# Fitting an antibody to a phage protein

How can one binder satisfy both oily and charged groups at close quarters? This site on a phage protein mixes hydrophobic and polar side chains on its helices, with acidic loops alongside. Covering the former is generally favorable, but burying the latter costs energy unless they find partners.

Nothing here is measured: structures and outcomes alike are computed predictions.

Target sequence: MIKLEIFNKKEKKKELYEREDTSVIELEEYWKLQEKIREYINTSDDPKKTTILEMQLKFIVKLFDDENITIDFLKKNIPSKKLNDTLVSVFREISPEEYEDEDSGDEEAK

Starting antibody Fv: VH: QVQLVQSGAEVKKPGASVKVSCKASGYTFTSSEMHWVRQAPGQGLEWMGYINPSDGSTKYNEKFKGKATMTSDTSASTAYMELSSLRSDDTAVYYCARASLFVYGGLVYWGQGTTVTVSS VL: DIVMTQSPSTLSASVGDRVTITCKASQSNGNITAWYQQKPGKAPKLLISDLLNSRSGVPSRFSGSGSGTEFTLTISSLQPDDFATYFCQQHYKRSVTFGQGTKLEIK

The predicted pose of the binder on its target:
């Protein structure tokens, strides 16, 4: 199961969206996304974080195929300090070889 | 899990050459560039260049053009960096490194380093 | 080519201190900056990338900031494990450039 957790600011609650694991076609679209981002960075004079984020969010919107999940909805309802964790939670399930085991992380609360 | 395992330490005389290997595992070897970075004793990090294993293309830091040659063997998931005409100031630790699919502009995975010593 | 200049070269501080390391680029390149920690005898470890897709294995006391040609790494409350050398890095198109390093010594 691929999970997307967001905080719905309007409803003031956490929402969990789920879908089944990716098909081979969806895995191929994921590889194309990563190639596109890498090429953008390598060929741009001034690559923008916002452009990269838009590419990633567009992929996630297409992946979940849910009328409630739009780029605008994700931008408004993913807390900025949770953005990386949210993206990783989706992408890890697609390409787990690019991530350490969850328990091998060394993050500490301060 | 991604691992980059480098060949062992080398001791060479001036004028010789050396070829350092970097065997990759835990990911699709052709999915990203393999970078090479050196660190002379007590010095900082120097980017040498990269190879793209998917098509063999390379980008070299101008300082190392004609000195370093980067190649790869996709069937062995191994990148190579050869240094020619060694001098004593080529004494350094040589690292292979790559970005992840999700950390752009930074090198996430590093080999353990290969010490090359050039002594007269 | 981009030149990265770090300051200070050596920094001495105590556990619990807030420390800041500065890196200056010779030209602006869209803030694709990274920071590395290196302990003696070990390969560098990526701490901070400007792109927020880094793994969650980095303590929250490390933060990066900057714009234009000046970038900073801040450690909000220095821990004993933070004794190391720190490098900044810029990525510009297909090229990578490192700063010369800052050795952080803990008293």
């Amino acid at each position: 199961m691929i999970k997307l957790e967001i905080f719905n600011k309007k409803e003031k609650k956490k929402e969990l969206y789920e879908r089944e694991d990716t098909s081979v076609i969806e895995l191929e679209e994921y590889w194309k996304l990563q190639e596109k981002i890498r090429e953008y960075i390598n060929t741009s004079d001034d690559p923008k974080k916002t452009t990269i984020l838009e590419m990633q969010l567009k992929f996630i919107v297409k992946l979940f195929d849910d009328e409630n999940i739009t780029i605008d909805f994700l931008k408004k309802n993913i807390p900025s300090k949770k953005l990386n964790d949210t993206l990783v939670s989706v992408f890890r399930e697609i390409s787990p070889e690019e991530y350490e085991d969850e328990d091998s992380g060394d993050e500490e609360a301060k | 899990q991604v691992q980059l395992v480098q060949s062992g330490a080398e001791v060479k005389k001036p004028g010789a050459s050396v070829k350092v290997s970097c065997k990759a595992s835990g990911y699709t070897f052709t999915s990203s560039e393999m970078h090479w970075v050196r660190q002379a004793p007590g010095q900082g990090l120097e980017w040498m260049g990269y190879i793209n294993p998917s098509d063999g293309s390379t980008k070299y830091n101008e300082k190392f053009k004609g000195k370093a040659t980067m190649t790869s063997d996709t069937s062995a998931s191994t990148a190579y960096m050869e240094l020619s005409s060694l001098r004593s100031d080529d004494t350094a630790v040589y690292y292979c490194a790559r970005a992840s699919l999700f950390v752009y502009g930074g090198l996430v995975y590093w080999g353990q380093g290969t010490t090359v010593t050039v002594s007269s | 080519d981009i030149v990265m200049t770090q300051s200070p070269s050596t920094l001495s501080a105590s556990v619990g201190d807030r420390v800041t390391i500065t890196c200056k680029a010779s030209q602006s390149n869209g803030n694709i900056t990274a920071w590395y920690q290196q302990k003696p005898g070990k390969a560098p470890k990526l701490l901070i990338s400007d792109l927020l897709n880094s793994r969650s294995g980095v303590p929250s006391r490390f933060s990066g900031s900057g714009s234009g040609t000046e970038f900073t790494l801040t450690i909000s409350s220095l821990q004993p494990d933070d004794f190391a050398t720190y490098f900044c890095q810029q990525h510009y198109k297909r090229s990578v450039t490192f700063g010369q390093g800052t050795k952080l010594e803990i008293k």

Numbering is sequential along each chain. Antibody residues are marked heavy or light, and unmarked residues belong to the target. Each variant is made from and compared with the template, the best design so far, and a substitution carries forward only where stated.

## Heavy Tyr104Ser

What happens when a CDR-H3 ring shrinks to serine?

Result: The variant scores below the template. Tyrosine hydrogen-bonds to Gln34 and lies against Ile37 and Ile41, whereas serine holds no steady contact. It keeps a hydroxyl but probably lacks the reach and hydrophobic surface.

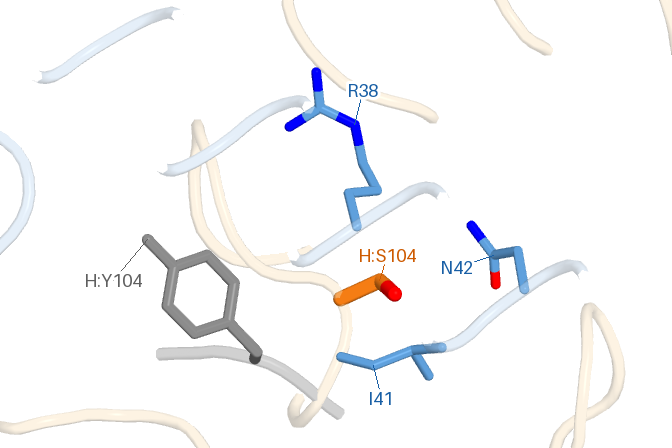
Heavy Tyr104Ser near Arg38, Ile41 and Asn42, with the old binder overlaid on the new pose (old side chain gray, new orange, target blue). Dashes in these pictures mark polar contacts in a single prediction; only those that persist from model to model count as bonds in the text.

## Heavy Tyr109Asn

Can a small amide replace the tyrosine ending CDR-H3?

Result: The substitution is predicted to be neutral. A hydrogen bond to the Glu98 backbone disappears and the pose shifts. New contacts, including a hydrogen bond from heavy Ser100 to Glu98, may compensate.

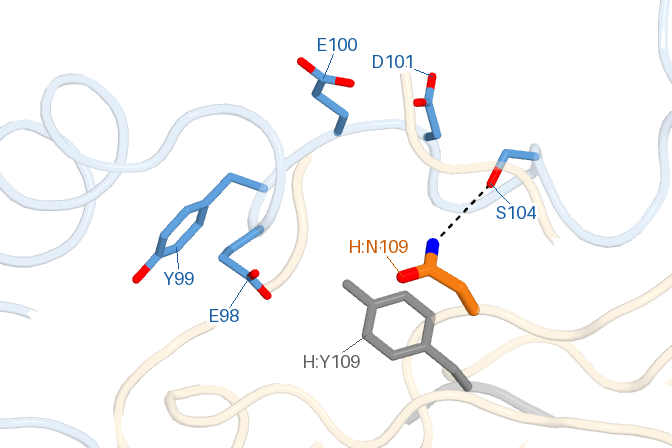
Heavy Tyr109Asn near Glu98, Tyr99 and Glu100.

## Heavy Tyr27Leu

Does aromatic character matter at this CDR-H1 position?

Result: The variant scores about level with the template. Tyrosine only grazes Glu97 and Glu98, and leucine still brushes Glu98. Heavy Arg98 loses its salt bridge to Glu98 without evident cost.

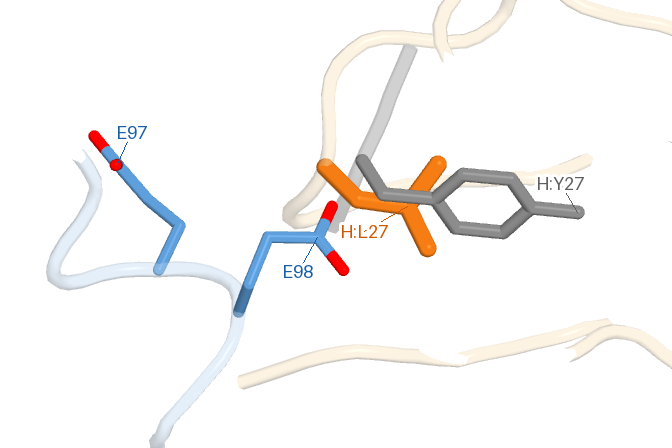
Heavy Tyr27Leu beside Glu97 and Glu98.

## Light Ser54Thr

What does an extra methyl group do in CDR-L2?

Result: Its predicted effect is neutral. A backbone hydrogen bond with Asn84 gives way to packing against Val88, plausibly an even trade.

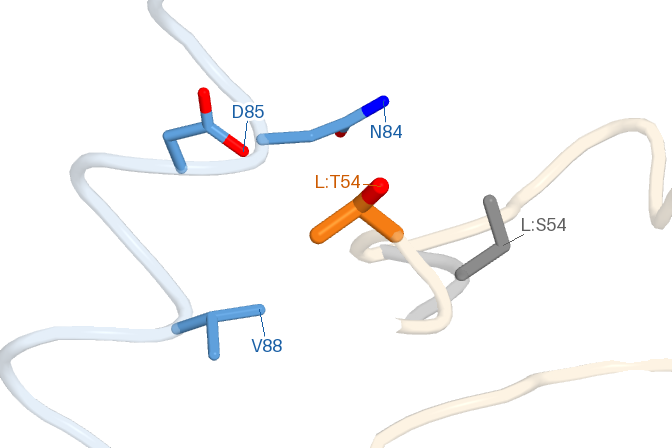
Light Ser54Thr with Asn84, Asp85 and Val88.

## Heavy Glu33Met

What if a CDR-H1 acid becomes hydrophobic?

Result: The variant scores far below the template, and its pose is too uncertain to interpret. Glutamate makes only glancing contact with Arg38 and Asn42, though its charge may complement that arginine in a way methionine cannot.

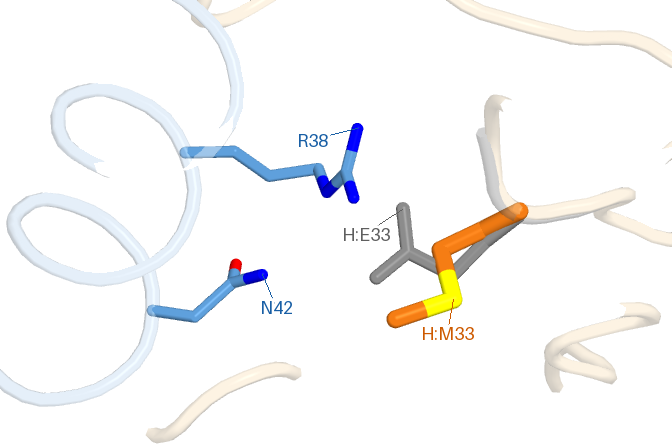
Heavy Glu33Met, overlaid on the earlier pose, near Arg38 and Asn42.

## Light Lys93Ser

How does a short hydroxyl compare with a long cation in CDR-L3?

Result: Serine is predicted to be deleterious. Lysine rests against Asn42 and Asp45 and forms a salt bridge with the latter. Serine offers just a backbone-to-backbone hydrogen bond with Asp45, and the pose shifts, suggesting that the charge pair helps position the loop.

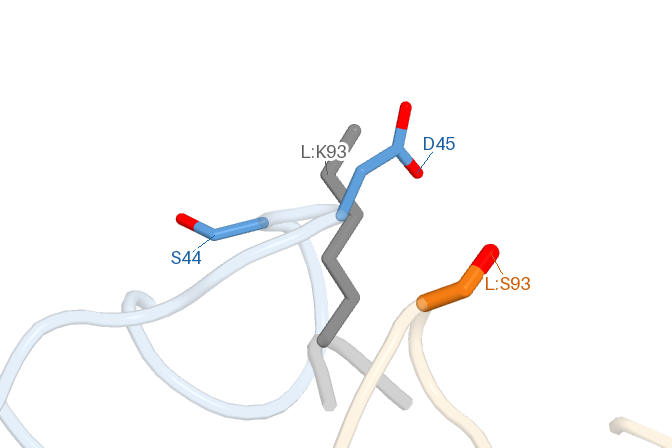
Light Lys93Ser near Ser44 and Asp45, with the old binder overlaid on the new pose.

## Heavy Tyr104Trp

How does a larger ring fare in CDR-H3?

Result: Tryptophan scores below the template. It covers Ile37, Arg38 and Ile41 but lacks tyrosine's hydrogen bond to Gln34, and heavy Leu101 loses its hold on Glu98. Together with serine, this suggests that the position favors a ring and a hydroxyl combined.

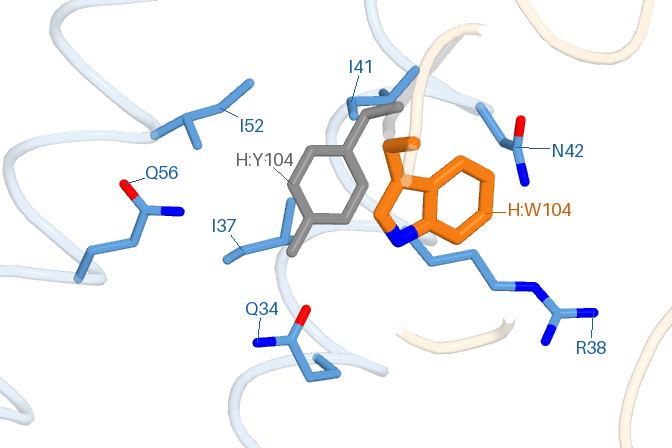
Heavy Tyr104Trp among Gln34, Ile37, Arg38 and Ile41.

## Heavy Ser100Val

What follows when a CDR-H3 serine becomes branched and nonpolar?

Result: The prediction is neutral. Both residues merely skim Glu98. Heavy Leu101 loses a backbone hydrogen bond with Glu98, perhaps offset by one from heavy Tyr109 to the Glu100 backbone.

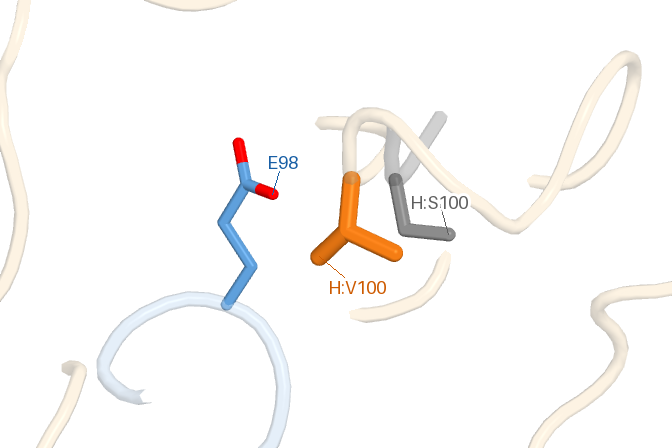
Heavy Ser100Val beside Glu98.

## Heavy Ser31Val

What does the same exchange do in CDR-H1?

Result: It is predicted to be strongly beneficial, and this variant becomes the template. The backbone hydrogen bond with Arg38 survives, while valine and heavy Thr28 both settle against Trp31. Covering that large aromatic side chain with nonpolar surface probably explains the gain.

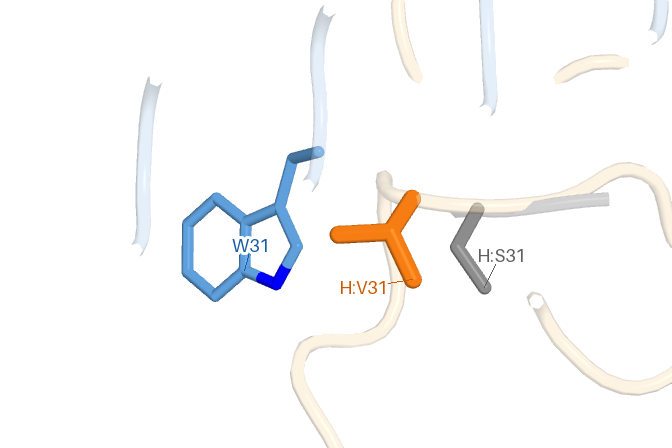
Heavy Ser31Val beside Trp31.

## Light Val96Trp

What comes of adding bulk late in CDR-L3?

Result: The variant scores far below the template. Neither residue steadily touches the target. Light Tyr92 loses its hydrogen bond to Asp45, but the contacts hardly explain so large a drop.

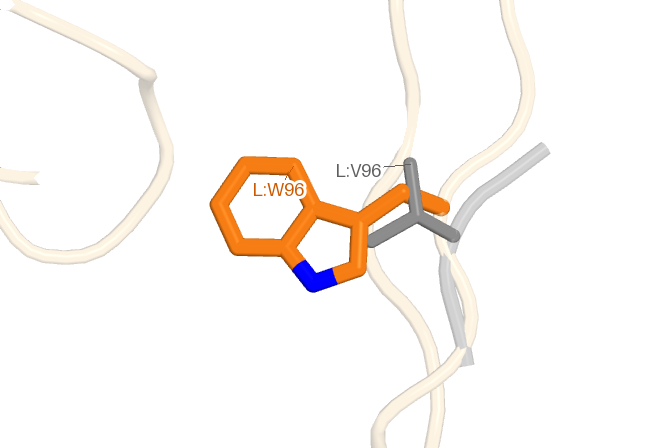
Light Val96Trp, with no target residue close enough to draw.

## Light Lys93Asn

Can an amide stand in for the CDR-L3 lysine?

Result: Asparagine is predicted to be strongly deleterious. Packing against Asn42, Ser44 and Asp45 and the Asp45 salt bridge give way to a hydrogen bond between backbones. The pose shifts, taking heavy Thr28 and heavy Val31 off Trp31. As with serine, lost charge and reach are likely causes.

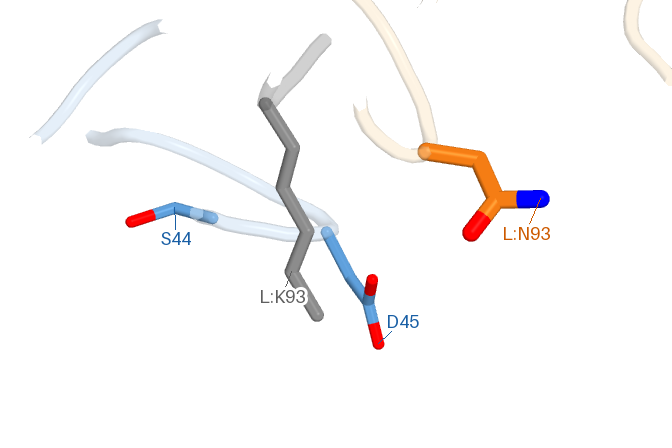
Light Lys93Asn near Ser44 and Asp45, with the old binder overlaid on the new pose.

## Light Arg94Gly

What if the neighboring cation loses its whole side chain?

Result: The variant scores about the same as the template. Arginine's salt bridge to Glu39 goes, and its packing against Asn42 dwindles to a faint touch. New packing of light His91 against Ile41 and light Lys93 against Thr43 may make up the difference. Salt bridges apparently differ in value.

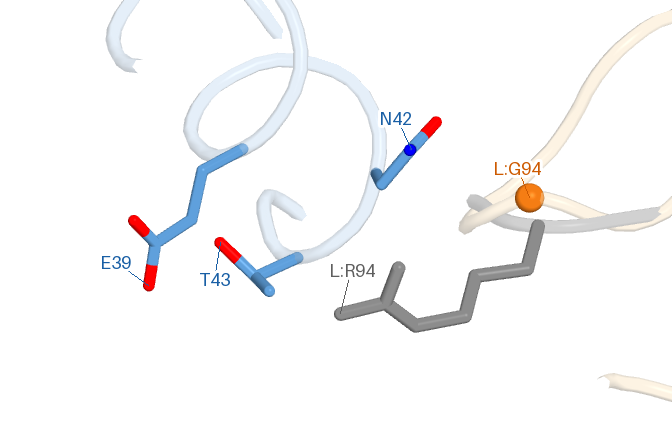
Light Arg94Gly with Glu39, Asn42 and Thr43.

## Heavy Phe102Gly

How does glycine fare in place of a CDR-H3 phenylalanine?

Result: The variant scores above the template and replaces it. Phenylalanine lies against Leu87, Val88, Phe91 and Tyr99, whereas glycine makes a backbone hydrogen bond with Gln34. Less bulk or greater backbone freedom may let the loop sit more comfortably, outweighing the lost packing.

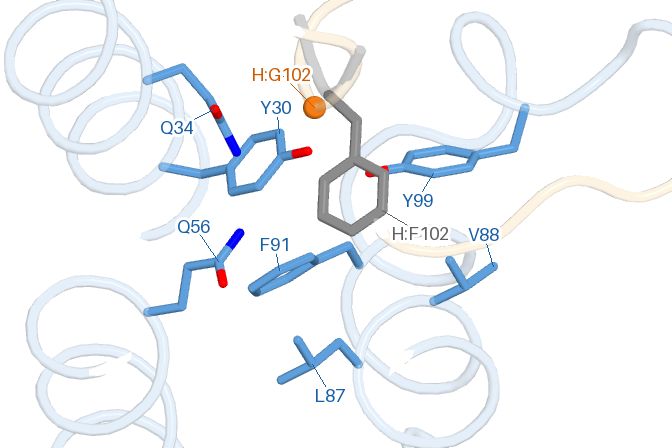
Heavy Phe102Gly among Gln34, Leu87, Val88, Phe91 and Tyr99.

## Light His91Asn

Are these polar side chains interchangeable in CDR-L3?

Result: The substitution is predicted to be deleterious. Histidine hydrogen-bonds to Asn42, while asparagine, perhaps too short, finds no lasting partner. Heavy Gly102 also loses its bond with Gln34.

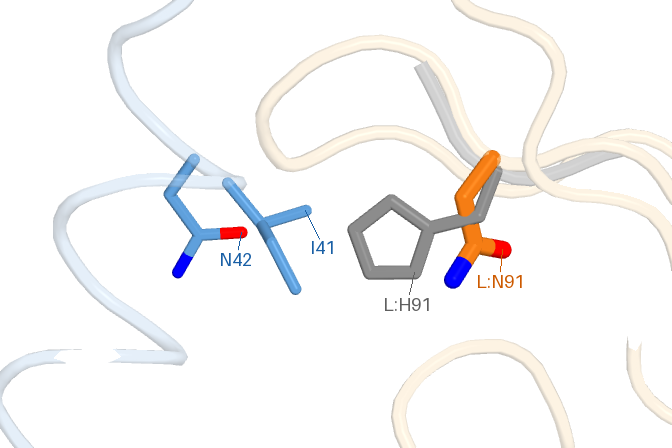
Light His91Asn beside Ile41 and Asn42.

## Light Ile32Leu

What does moving a side-chain branch do in CDR-L1?

Result: Leucine scores far below the template. Both isomers touch Ile41 and Pro47, but the pose shifts, and heavy Thr28 and heavy Val31 leave Trp31. The cost may therefore arise elsewhere in the interface.

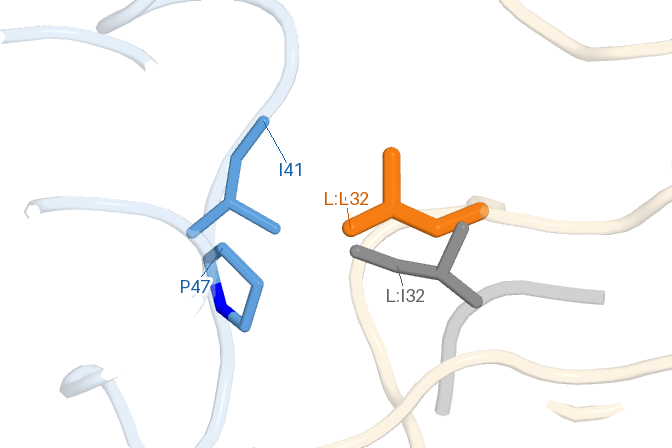
Light Ile32Leu with Ile41 and Pro47.

## Light Asn29Val

How does CDR-L1 respond when an amide becomes nonpolar?

Result: The predicted effect is strongly deleterious. Asparagine lightly brushes Asp45 and Asp46, and valine has no steady contact. The pose changes and again gives up the Trp31 packing, so asparagine may matter through loop shape.

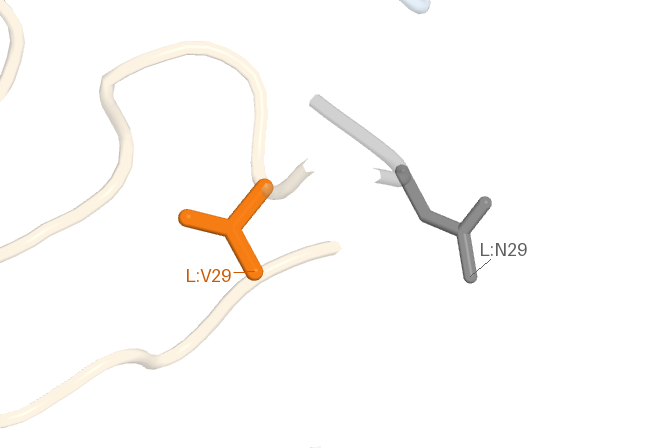
Light Asn29Val, with the old binder overlaid on the new pose and no target residue close enough to draw.

## Light Arg55His

What if a CDR-L2 arginine becomes a shorter, mostly uncharged histidine?

Result: The change is predicted to be neutral. Arginine forms a salt bridge with Asp101, and histidine keeps no stable contact. The pairing may be worth little more than the interactions with water that it replaces.

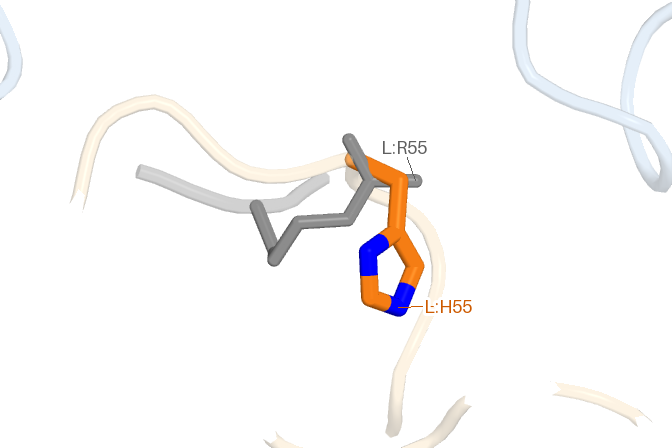
Light Arg55His, with the old binder overlaid on the new pose and no target residue close enough to draw.

## What this target wants

The best design carries heavy Ser31Val and heavy Phe102Gly. It scores far above the start, and its interface is predicted with confidence.

Final sequence: VH: QVQLVQSGAEVKKPGASVKVSCKASGYTFTVSEMHWVRQAPGQGLEWMGYINPSDGSTKYNEKFKGKATMTSDTSASTAYMELSSLRSDDTAVYYCARASLGVYGGLVYWGQGTTVTVSS VL: DIVMTQSPSTLSASVGDRVTITCKASQSNGNITAWYQQKPGKAPKLLISDLLNSRSGVPSRFSGSGSGTEFTLTISSLQPDDFATYFCQQHYKRSVTFGQGTKLEIK

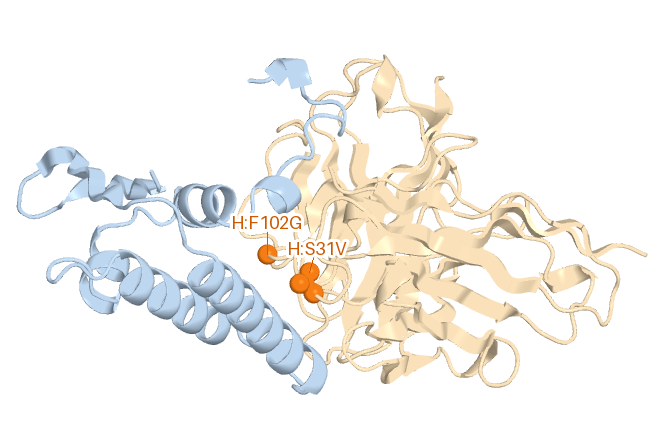
The final complex, with the target pale blue, the binder pale orange and the changes from the start, heavy Ser31Val and heavy Phe102Gly, as orange spheres.

On the heavy chain, the predictions favor a compact hydrophobic residue at position 31 against Trp31, glycine over phenylalanine at 102, and tyrosine at 104 to span Gln34, Ile37 and Ile41. They also favor keeping heavy Glu33, which pairs with Arg38 in the final model.

On the light chain, they favor a long cation at 93 for Asp45, histidine at 91 for Asn42, and isoleucine at 32 against Ile41 and Pro47. The salt bridges of light Arg55 and light Arg94 each appear dispensable.

The predictions argue against tryptophan at light 96 and valine at light 29, even though these positions make little or no direct contact. They also argue against changes that pull the heavy chain off Trp31, since every variant seen to lose that packing scores far below its template.